The target is an HPt domain-containing protein from an unclassified Bacteroidota bacterium, and the sequence shown may be just one domain of it. The site is a largely helical surface, with hydrophobic side chains at its center and charged ones around the rim. The binder is a 63-residue minibinder. All structures and binding effects described here come from computation, not experiment.

Target sequence: MIQLDLSYLQTISRGDQTFIKEMLTMFLTTTFPELTELKQHAASQSLDMLGSTAHKMKAPIQILGVPVVSDLVLEIETIGKFHVGADSLPQKIELLEGYLKELENQINAILKA

Starting binder: SPGETREEKIARLKRKIKQAEKPIAKFESYAKELGDDTQLAKDVLEWPNNVLDGLKAKLKAAL

Modelled complex:
Amino acid sequence: MIQLDLSYLQTISRGDQTFIKEMLTMFLTTTFPELTELKQHAASQSLDMLGSTAHKMKAPIQILGVPVVSDLVLEIETIGKFHVGADSLPQKIELLEGYLKELENQINAILKA
Amino acid sequence: SPGETREEKIARLKRKIKQAEKPIAKFESYAKELGDDTQLAKDVLEWPNNVLDGLKAKLKAAL
Repeated sequence: MIQLDLSYLQTISRGDQTFIKEMLTMFLTTTFPELTELKQHAASQSLDMLGSTAHKMKAPIQILGVPVVSDLVLEIETIGKFHVGADSLPQKIELLEGYLKELENQINAILKA
Repeated sequence: SPGETREEKIARLKRKIKQAEKPIAKFESYAKELGDDTQLAKDVLEWPNNVLDGLKAKLKAAL
């Protein structure tokens, strides 16, 4: 079970909760469409496009301070960029989806508070 | 989204752009206050600007 870490956003904003909630909302609205694109590129074996999509997902996940998810996205990007290890993509993308759904639940709980 | 008219889509995109501009400007200001030119700081700033550019491109296509 992963836990998001708001330390970066708290530090740079000096605890501006409205700003933090707006950034978390932006994460949800961008990341799940990108997960859908990632699945489509894996299904079509479009590895260069898969690598580009994974690249876009790195920064927002890094902001949430979840290294296990950041490392997984980097692995997926690397497979897409170098065209090596593509047989592992279905398992890695399924794992990523599970992590993103855990983060979504945690973010939604924060947005309700 | 299904069932959405062109006019409803335009209104939604304009609202999303307006809602995104303020927190993105805050983020840029907060990130610059760190006084840090690390690759993380540069990558982090790129993300919200790409979101805003994407929304503006969708609005332009809908107009």

The binder meets the target with two helices. On the first, Phe27 and Tyr30 cover the target's Ile12 and Phe19, with Tyr30 also hydrogen bonding to Asp16 in a target loop. On the second, Trp47 lies against the target's Met23, Met26, Phe27, Pro60 and Ile63. Each variant is compared with the parent sequence, meaning the best design up to that point, and all mutations are in the binder.

## Variant 1: positions 34 and 51

Mutating leucine 34 to alanine and valine 51 to threonine is expected to enhance affinity. Ala34, on the first helix, only grazes the target's Ile12, where leucine packed against it. Thr51, on the second, keeps valine's contact with target Thr30 and brings a hydroxyl to that polar neighbor. This variant cannot separate the two effects, and both mutations enter the parent sequence.

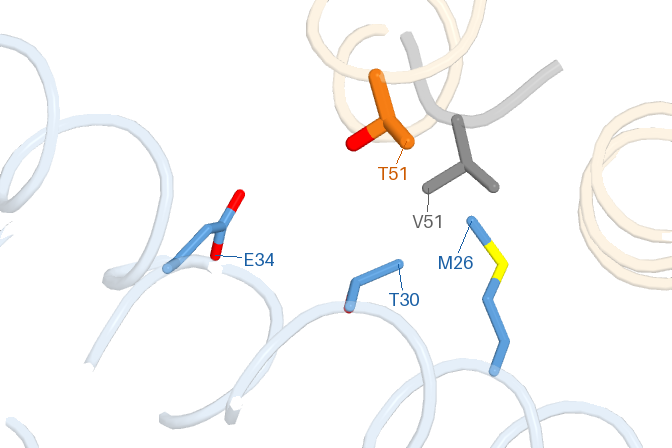
Valine 51 to threonine, with the old side chain in gray, the new one in orange, and target Met26, Thr30 and Glu34 in blue. Only one of the repeated predictions is pictured each time, with dashes for its possible hydrogen bonds; the discussion ignores those that don't recur across predictions.

## Variant 2: position 24

Isoleucine 24 to valine is predicted to be tolerated, with no gain. The shorter side chain on the first helix still reaches target Met26 but loses Met23, a contact that seems to matter little. The parent keeps isoleucine.

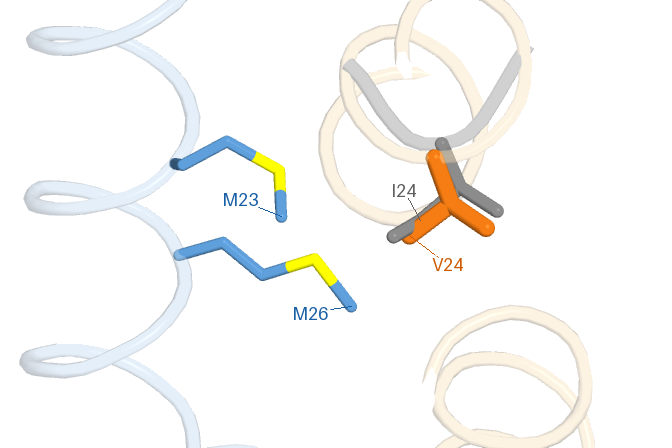
Isoleucine 24 to valine beside target Met23 and Met26.

## Variant 3: position 30

With tyrosine 30 changed to methionine, computed binding goes down sharply. Methionine still touches target Ile12, Ser13, Asp16 and Phe19, but the hydrogen bond to Asp16 disappears, and binder Pro23 and Ile24 lose contacts with the target's methionines. A flexible chain may be a poor substitute for a flat ring here, even with the same neighbors. The mutation is dropped.

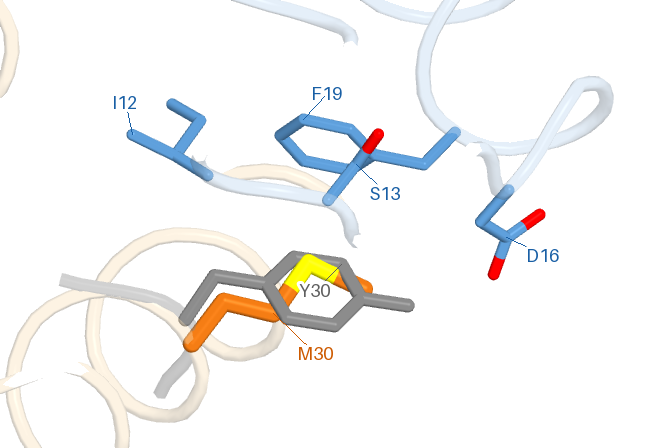
Tyrosine 30 to methionine among target Ile12, Ser13, Asp16 and Phe19.

## Variant 4: positions 24 and 30

Isoleucine 24 to phenylalanine, together with tyrosine 30 to glutamate, makes the modelled interface deteriorate. Phe24 keeps isoleucine's contacts with target Met23 and Met26. Glu30 forms a salt bridge with target Arg14 but gives up all of tyrosine's packing, while binder Lys26 switches from target Glu22 to Asp16. The lost packing is the likelier cause, though neither mutation is isolated. Neither is kept.

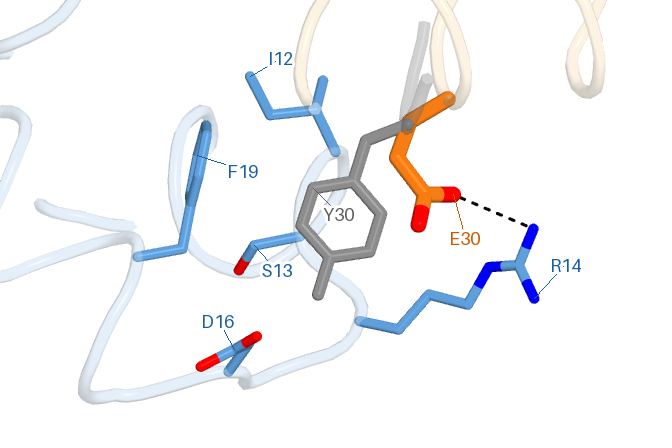
Tyrosine 30 to glutamate, with target Ile12, Ser13, Arg14, Asp16 and Phe19.

## Variant 5: positions 22 and 30

Lysine 22 to arginine with tyrosine 30 to phenylalanine leaves computed binding about level. Arg22, on the first helix, preserves the salt bridge to target Glu22. Phe30 packs as tyrosine does without bonding to Asp16, which suggests that the ring matters more than the hydroxyl. The parent is unchanged.

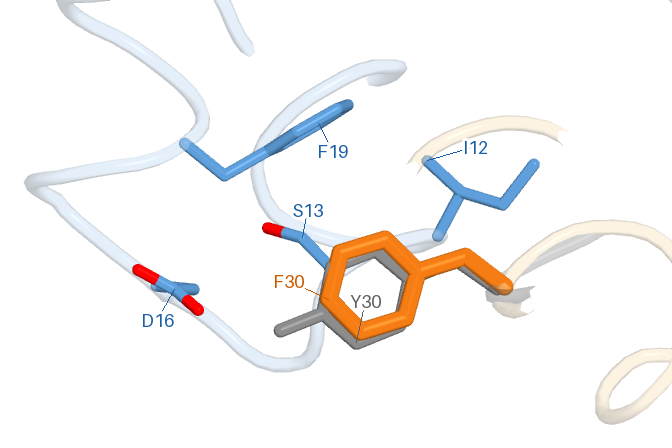
Tyrosine 30 to phenylalanine against target Ile12, Ser13, Asp16 and Phe19.

## Variant 6: positions 30 and 36

The pairing of tyrosine 30 to lysine and aspartate 36 to phenylalanine is predicted to be severely damaging. In the parent, Tyr30 covers the patch around target Phe19, and Asp36, in the binder's loop, hydrogen bonds to target Tyr8 and touches Ile12. The variant cannot be placed reliably on the target, so its contacts are unknown. Losing both the ring and the loop's bond may be too much, and the pair is discarded.

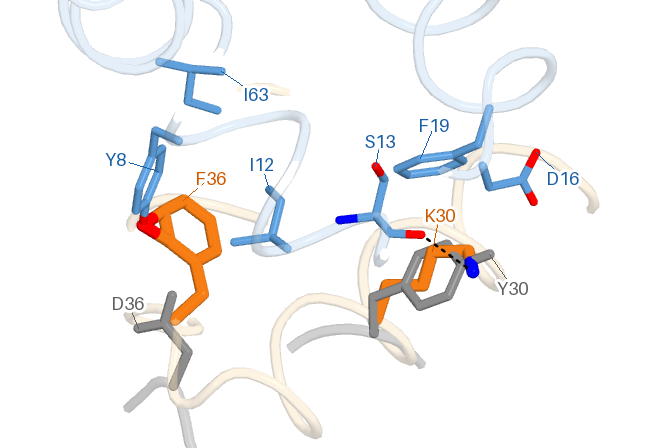
Tyrosine 30 to lysine and aspartate 36 to phenylalanine, with target Tyr8, Ile12, Ser13, Asp16, Phe19 and Ile63.

## Variant 7: positions 22 and 23

Changing lysine 22 to proline and proline 23 to leucine is expected to reduce affinity. Leu23 extends proline's contacts with target Glu22 and Met23 to include Phe19 and Met26. Pro22, however, loses the salt bridge to Glu22, and binder Ile24 comes away from the target's methionines. Proline lacks a backbone amide hydrogen, so moving it within the helix may disturb the local geometry. The pair is not adopted.

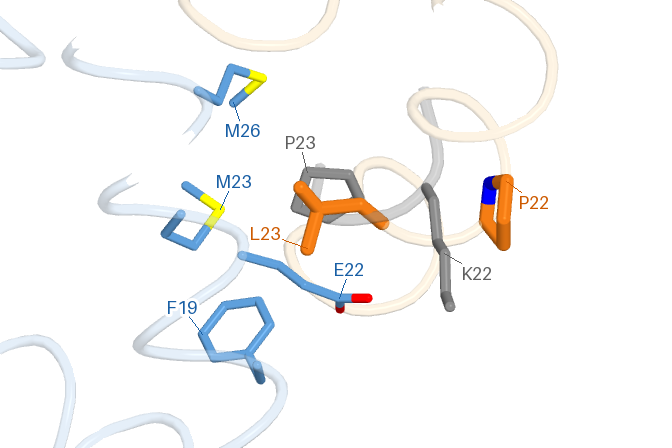
Proline 23 to leucine and lysine 22 to proline near target Phe19, Glu22, Met23 and Met26.

## Variant 8: position 48

When proline 48 becomes methionine, the modelled interface improves. Proline, on the second helix, hardly reaches target Met26, whereas methionine lies against both Met23 and Met26. Binder Pro23 and Ile24 lose contacts with those residues, but the exchange is evidently favorable. A long, pliable side chain probably fits this hydrophobic patch well, and removing a proline may also steady the helix. Met48 joins the parent sequence.

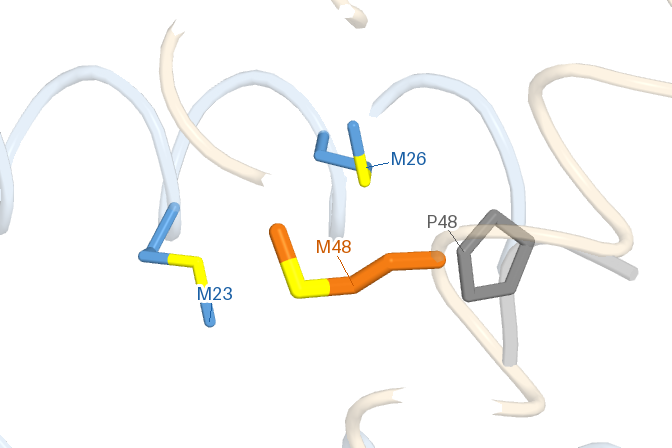
Proline 48 to methionine against target Met23 and Met26.

## Variant 9: position 43

Aspartate 43 to alanine has no clear effect on computed binding. Both residues only brush target Ala59 from the second helix, so the charge appears to contribute little. Asp43 stays.

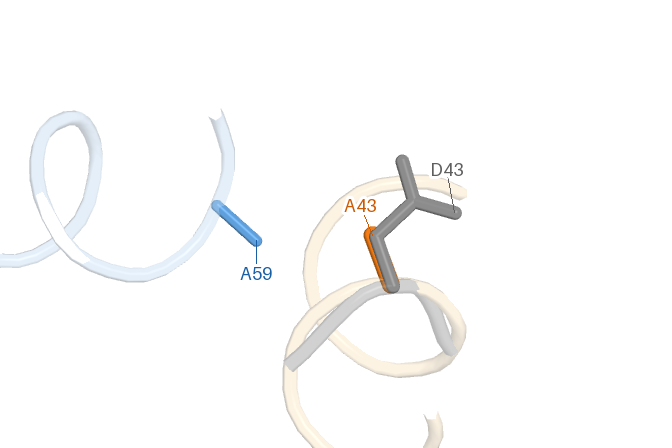
Aspartate 43 to alanine near target Ala59.

## Variant 10: position 33

Glutamate 33 to tyrosine is predicted to be tolerated but no better. On the first helix, a salt bridge with target Arg14 gives way to a hydrogen bond and packing against the same arginine. The two interactions seem roughly interchangeable, and the parent retains glutamate.

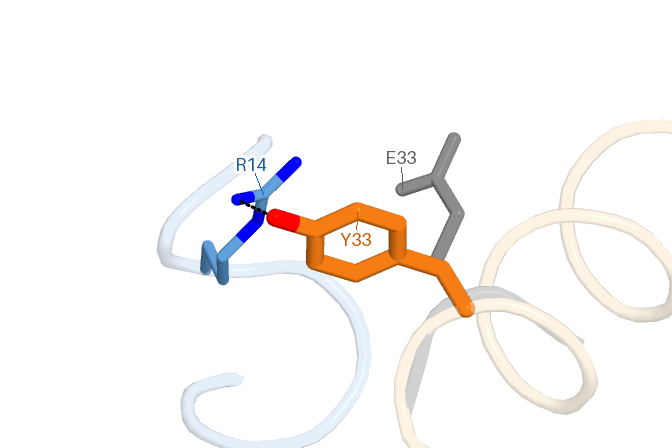
Glutamate 33 to tyrosine beside target Arg14.

## Variant 11: position 34

Reverting alanine 34 to leucine leaves the modelled interface about as good as before. Leucine regains its packing on target Ile12, while binder Asp36 loses its own. This indifference points to Thr51 as the likelier source of the gain in variant 1, although the parent has since acquired Met48. Ala34 remains.

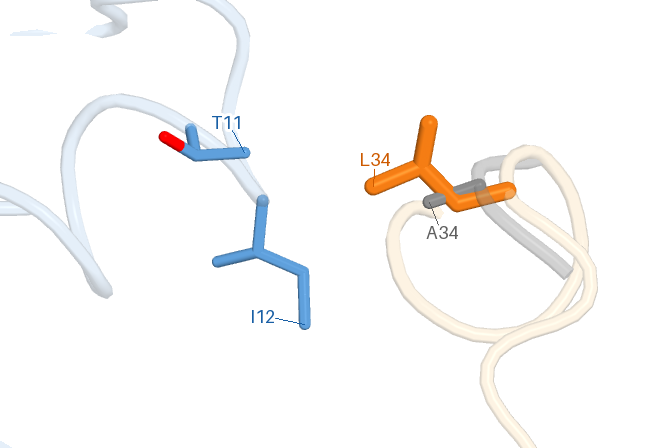
Alanine 34 to leucine next to target Thr11 and Ile12.

## Variant 12: position 23

Proline 23 to leucine, on its own, is predicted to be advantageous. In this parent, proline touches only target Glu22, and leucine adds Phe19 and Met23, plausibly burying more hydrophobic surface. Binder Ala34 and Trp47 also gain contacts with target Ile12 and Ile63, respectively, while Asp36 leaves Ile12.

Binder Lys22 loses its salt bridge here too. The setback in variant 7 may therefore owe more to introducing Pro22 than to losing that bridge, though that variant also lacked Met48. Leu23 is carried into the parent sequence.

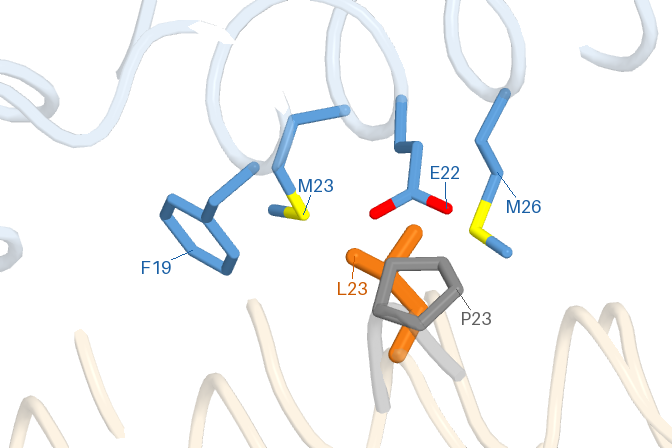
Proline 23 to leucine among target Phe19, Glu22, Met23 and Met26.

## Variant 13: positions 38 and 54

Threonine 38 to serine plus glycine 54 to serine is expected to leave affinity much the same. Neither the loop position, 38, nor the second-helix position, 54, has a lasting contact with the target before or after. Neither mutation is retained.

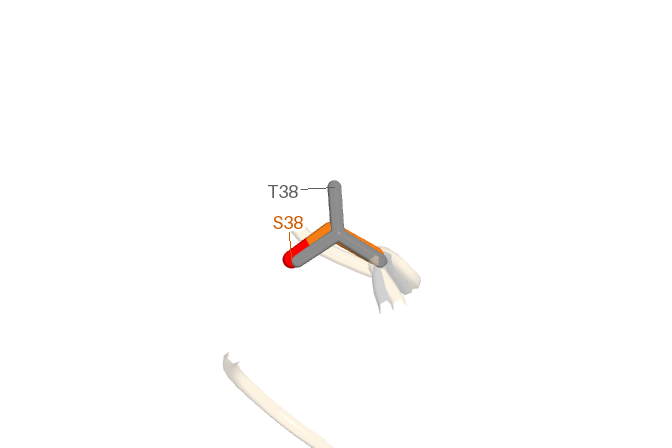
Threonine 38 to serine, with no target residue near enough to be drawn.

## Variant 14: position 27

With phenylalanine 27 mutated to tyrosine, computed binding holds steady. The ring stays on target Ile12 and Phe19, and the hydroxyl adds a hydrogen bond to target Tyr8. That bond may only repay the cost of taking the hydroxyl out of water. The parent keeps phenylalanine.

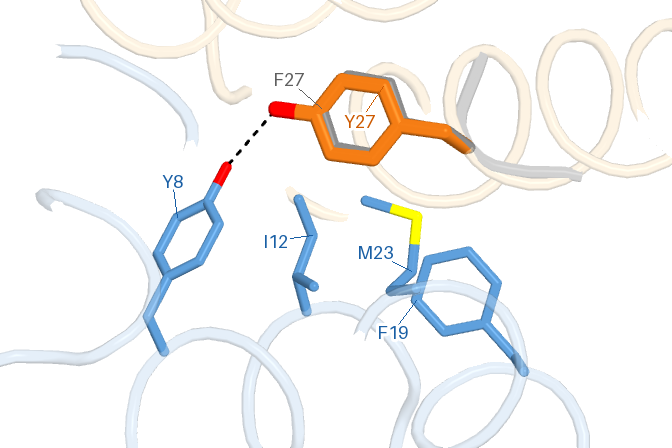
Phenylalanine 27 to tyrosine, with target Tyr8, Ile12, Phe19 and Met23.

## Variant 15: positions 27 and 30

Phenylalanine 27 to leucine and tyrosine 30 to tryptophan together make the modelled interface deteriorate greatly. Leu27 holds on to target Ile12 but no longer reaches Phe19. Trp30 still covers Ile12, Ser13 and Phe19, but trades Asp16 for packing and a backbone hydrogen bond with Arg14. Binder Leu23, Lys26 and Ala34 also lose contacts. Shrinking one side chain while enlarging its neighbor may spoil the fit, but the blame cannot be divided. Both mutations are dropped.

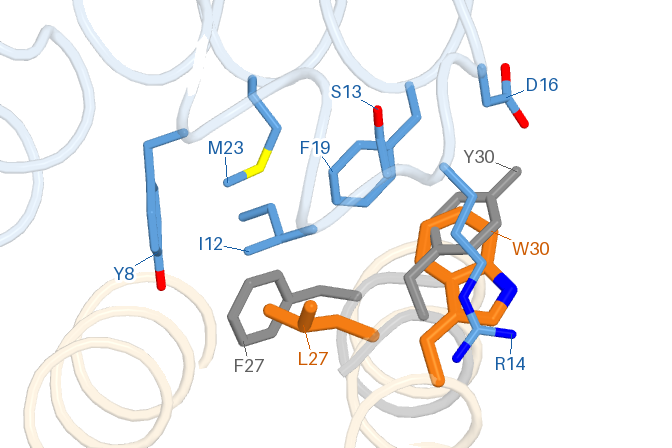
Tyrosine 30 to tryptophan and phenylalanine 27 to leucine, with target Tyr8, Ile12, Ser13, Arg14, Asp16, Phe19 and Met23.

## Variant 16: position 30

Computed binding goes down when tyrosine 30 becomes threonine. Threonine hydrogen bonds to the backbone of target Ile12, but loses the ring's packing and the bond to Asp16. It is probably too small to cover the patch, though the contacts do not explain why it costs less than methionine did in an earlier parent. Tyr30 stays.

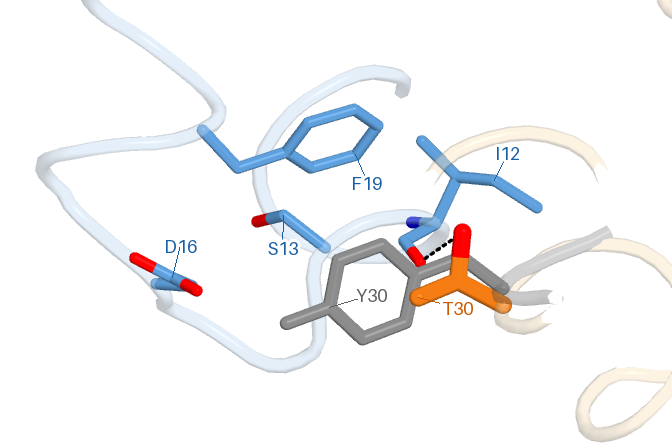
Tyrosine 30 to threonine near target Ile12, Ser13, Asp16 and Phe19.

## Variant 17: position 30

Tyrosine 30 to phenylalanine, now alone, is predicted to be tolerated without benefit. The packing on target Ile12, Ser13, Asp16 and Phe19 survives, and only tyrosine's hydrogen bond is lost at this position. As in variant 5, that bond looks dispensable, so methionine's large loss more likely reflects the missing ring. The parent is unchanged.

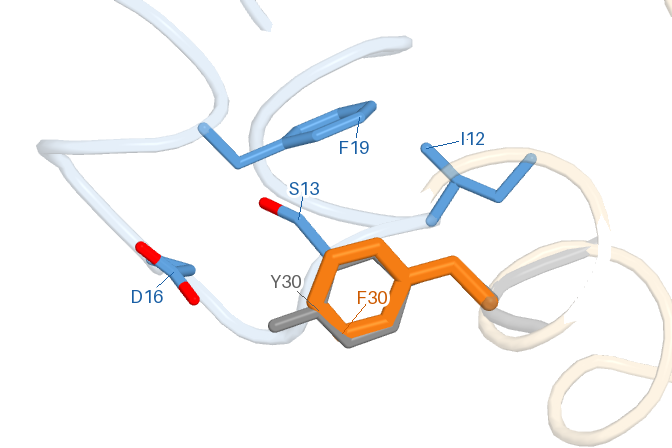
Tyrosine 30 to phenylalanine beside target Ile12, Ser13, Asp16 and Phe19.

## The resulting design

The best design is variant 12, which carries proline 23 to leucine, leucine 34 to alanine, proline 48 to methionine and valine 51 to threonine. Its interface is modelled with confidence, and its predicted binding is far better than that of the starting binder.

Final binder: SPGETREEKIARLKRKIKQAEKLIAKFESYAKEAGDDTQLAKDVLEWMNNTLDGLKAKLKAAL

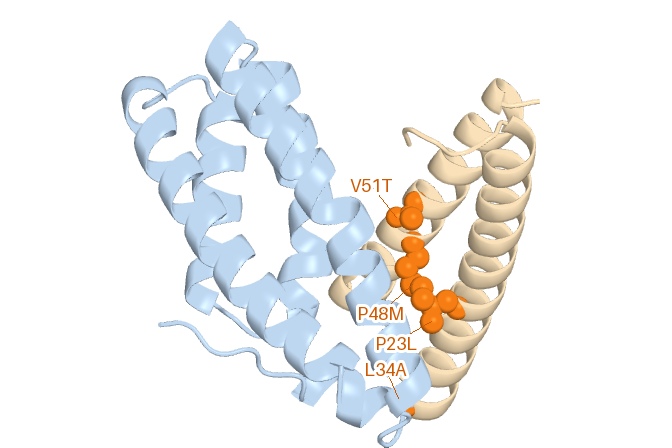
The final complex, with the target in pale blue, the binder in pale orange, and side chains that differ from the start as orange spheres.

## What the target wants

The predictions favor phenylalanine or tyrosine at binder positions 27 and 30, covering target Ile12 and Phe19, with the hydroxyl optional at either. They also favor sizeable hydrophobic side chains in place of the original prolines: leucine at 23, facing target Phe19 and Met23, and methionine at 48, facing Met23 and Met26. Threonine at 51 probably suits target Thr30. Binder Trp47 spans target Met26, Phe27, Pro60 and Ile63 and hydrogen bonds to Thr30; it looks central, but was never varied.

Around the rim, binder Lys26 pairs with target Asp16 and Glu22, and binder Asp36 bonds to target Tyr8, though neither was tested alone. The substitutions tried at binder positions 33, 34, 38, 43 and 54 suggest some freedom there, and new polar contacts at 27 and 33 bring no predicted gain. The predictions argue most strongly against a non-aromatic residue at 30. On the evidence of paired mutations, they also discourage proline at 22 and the combination of leucine at 27 with tryptophan at 30.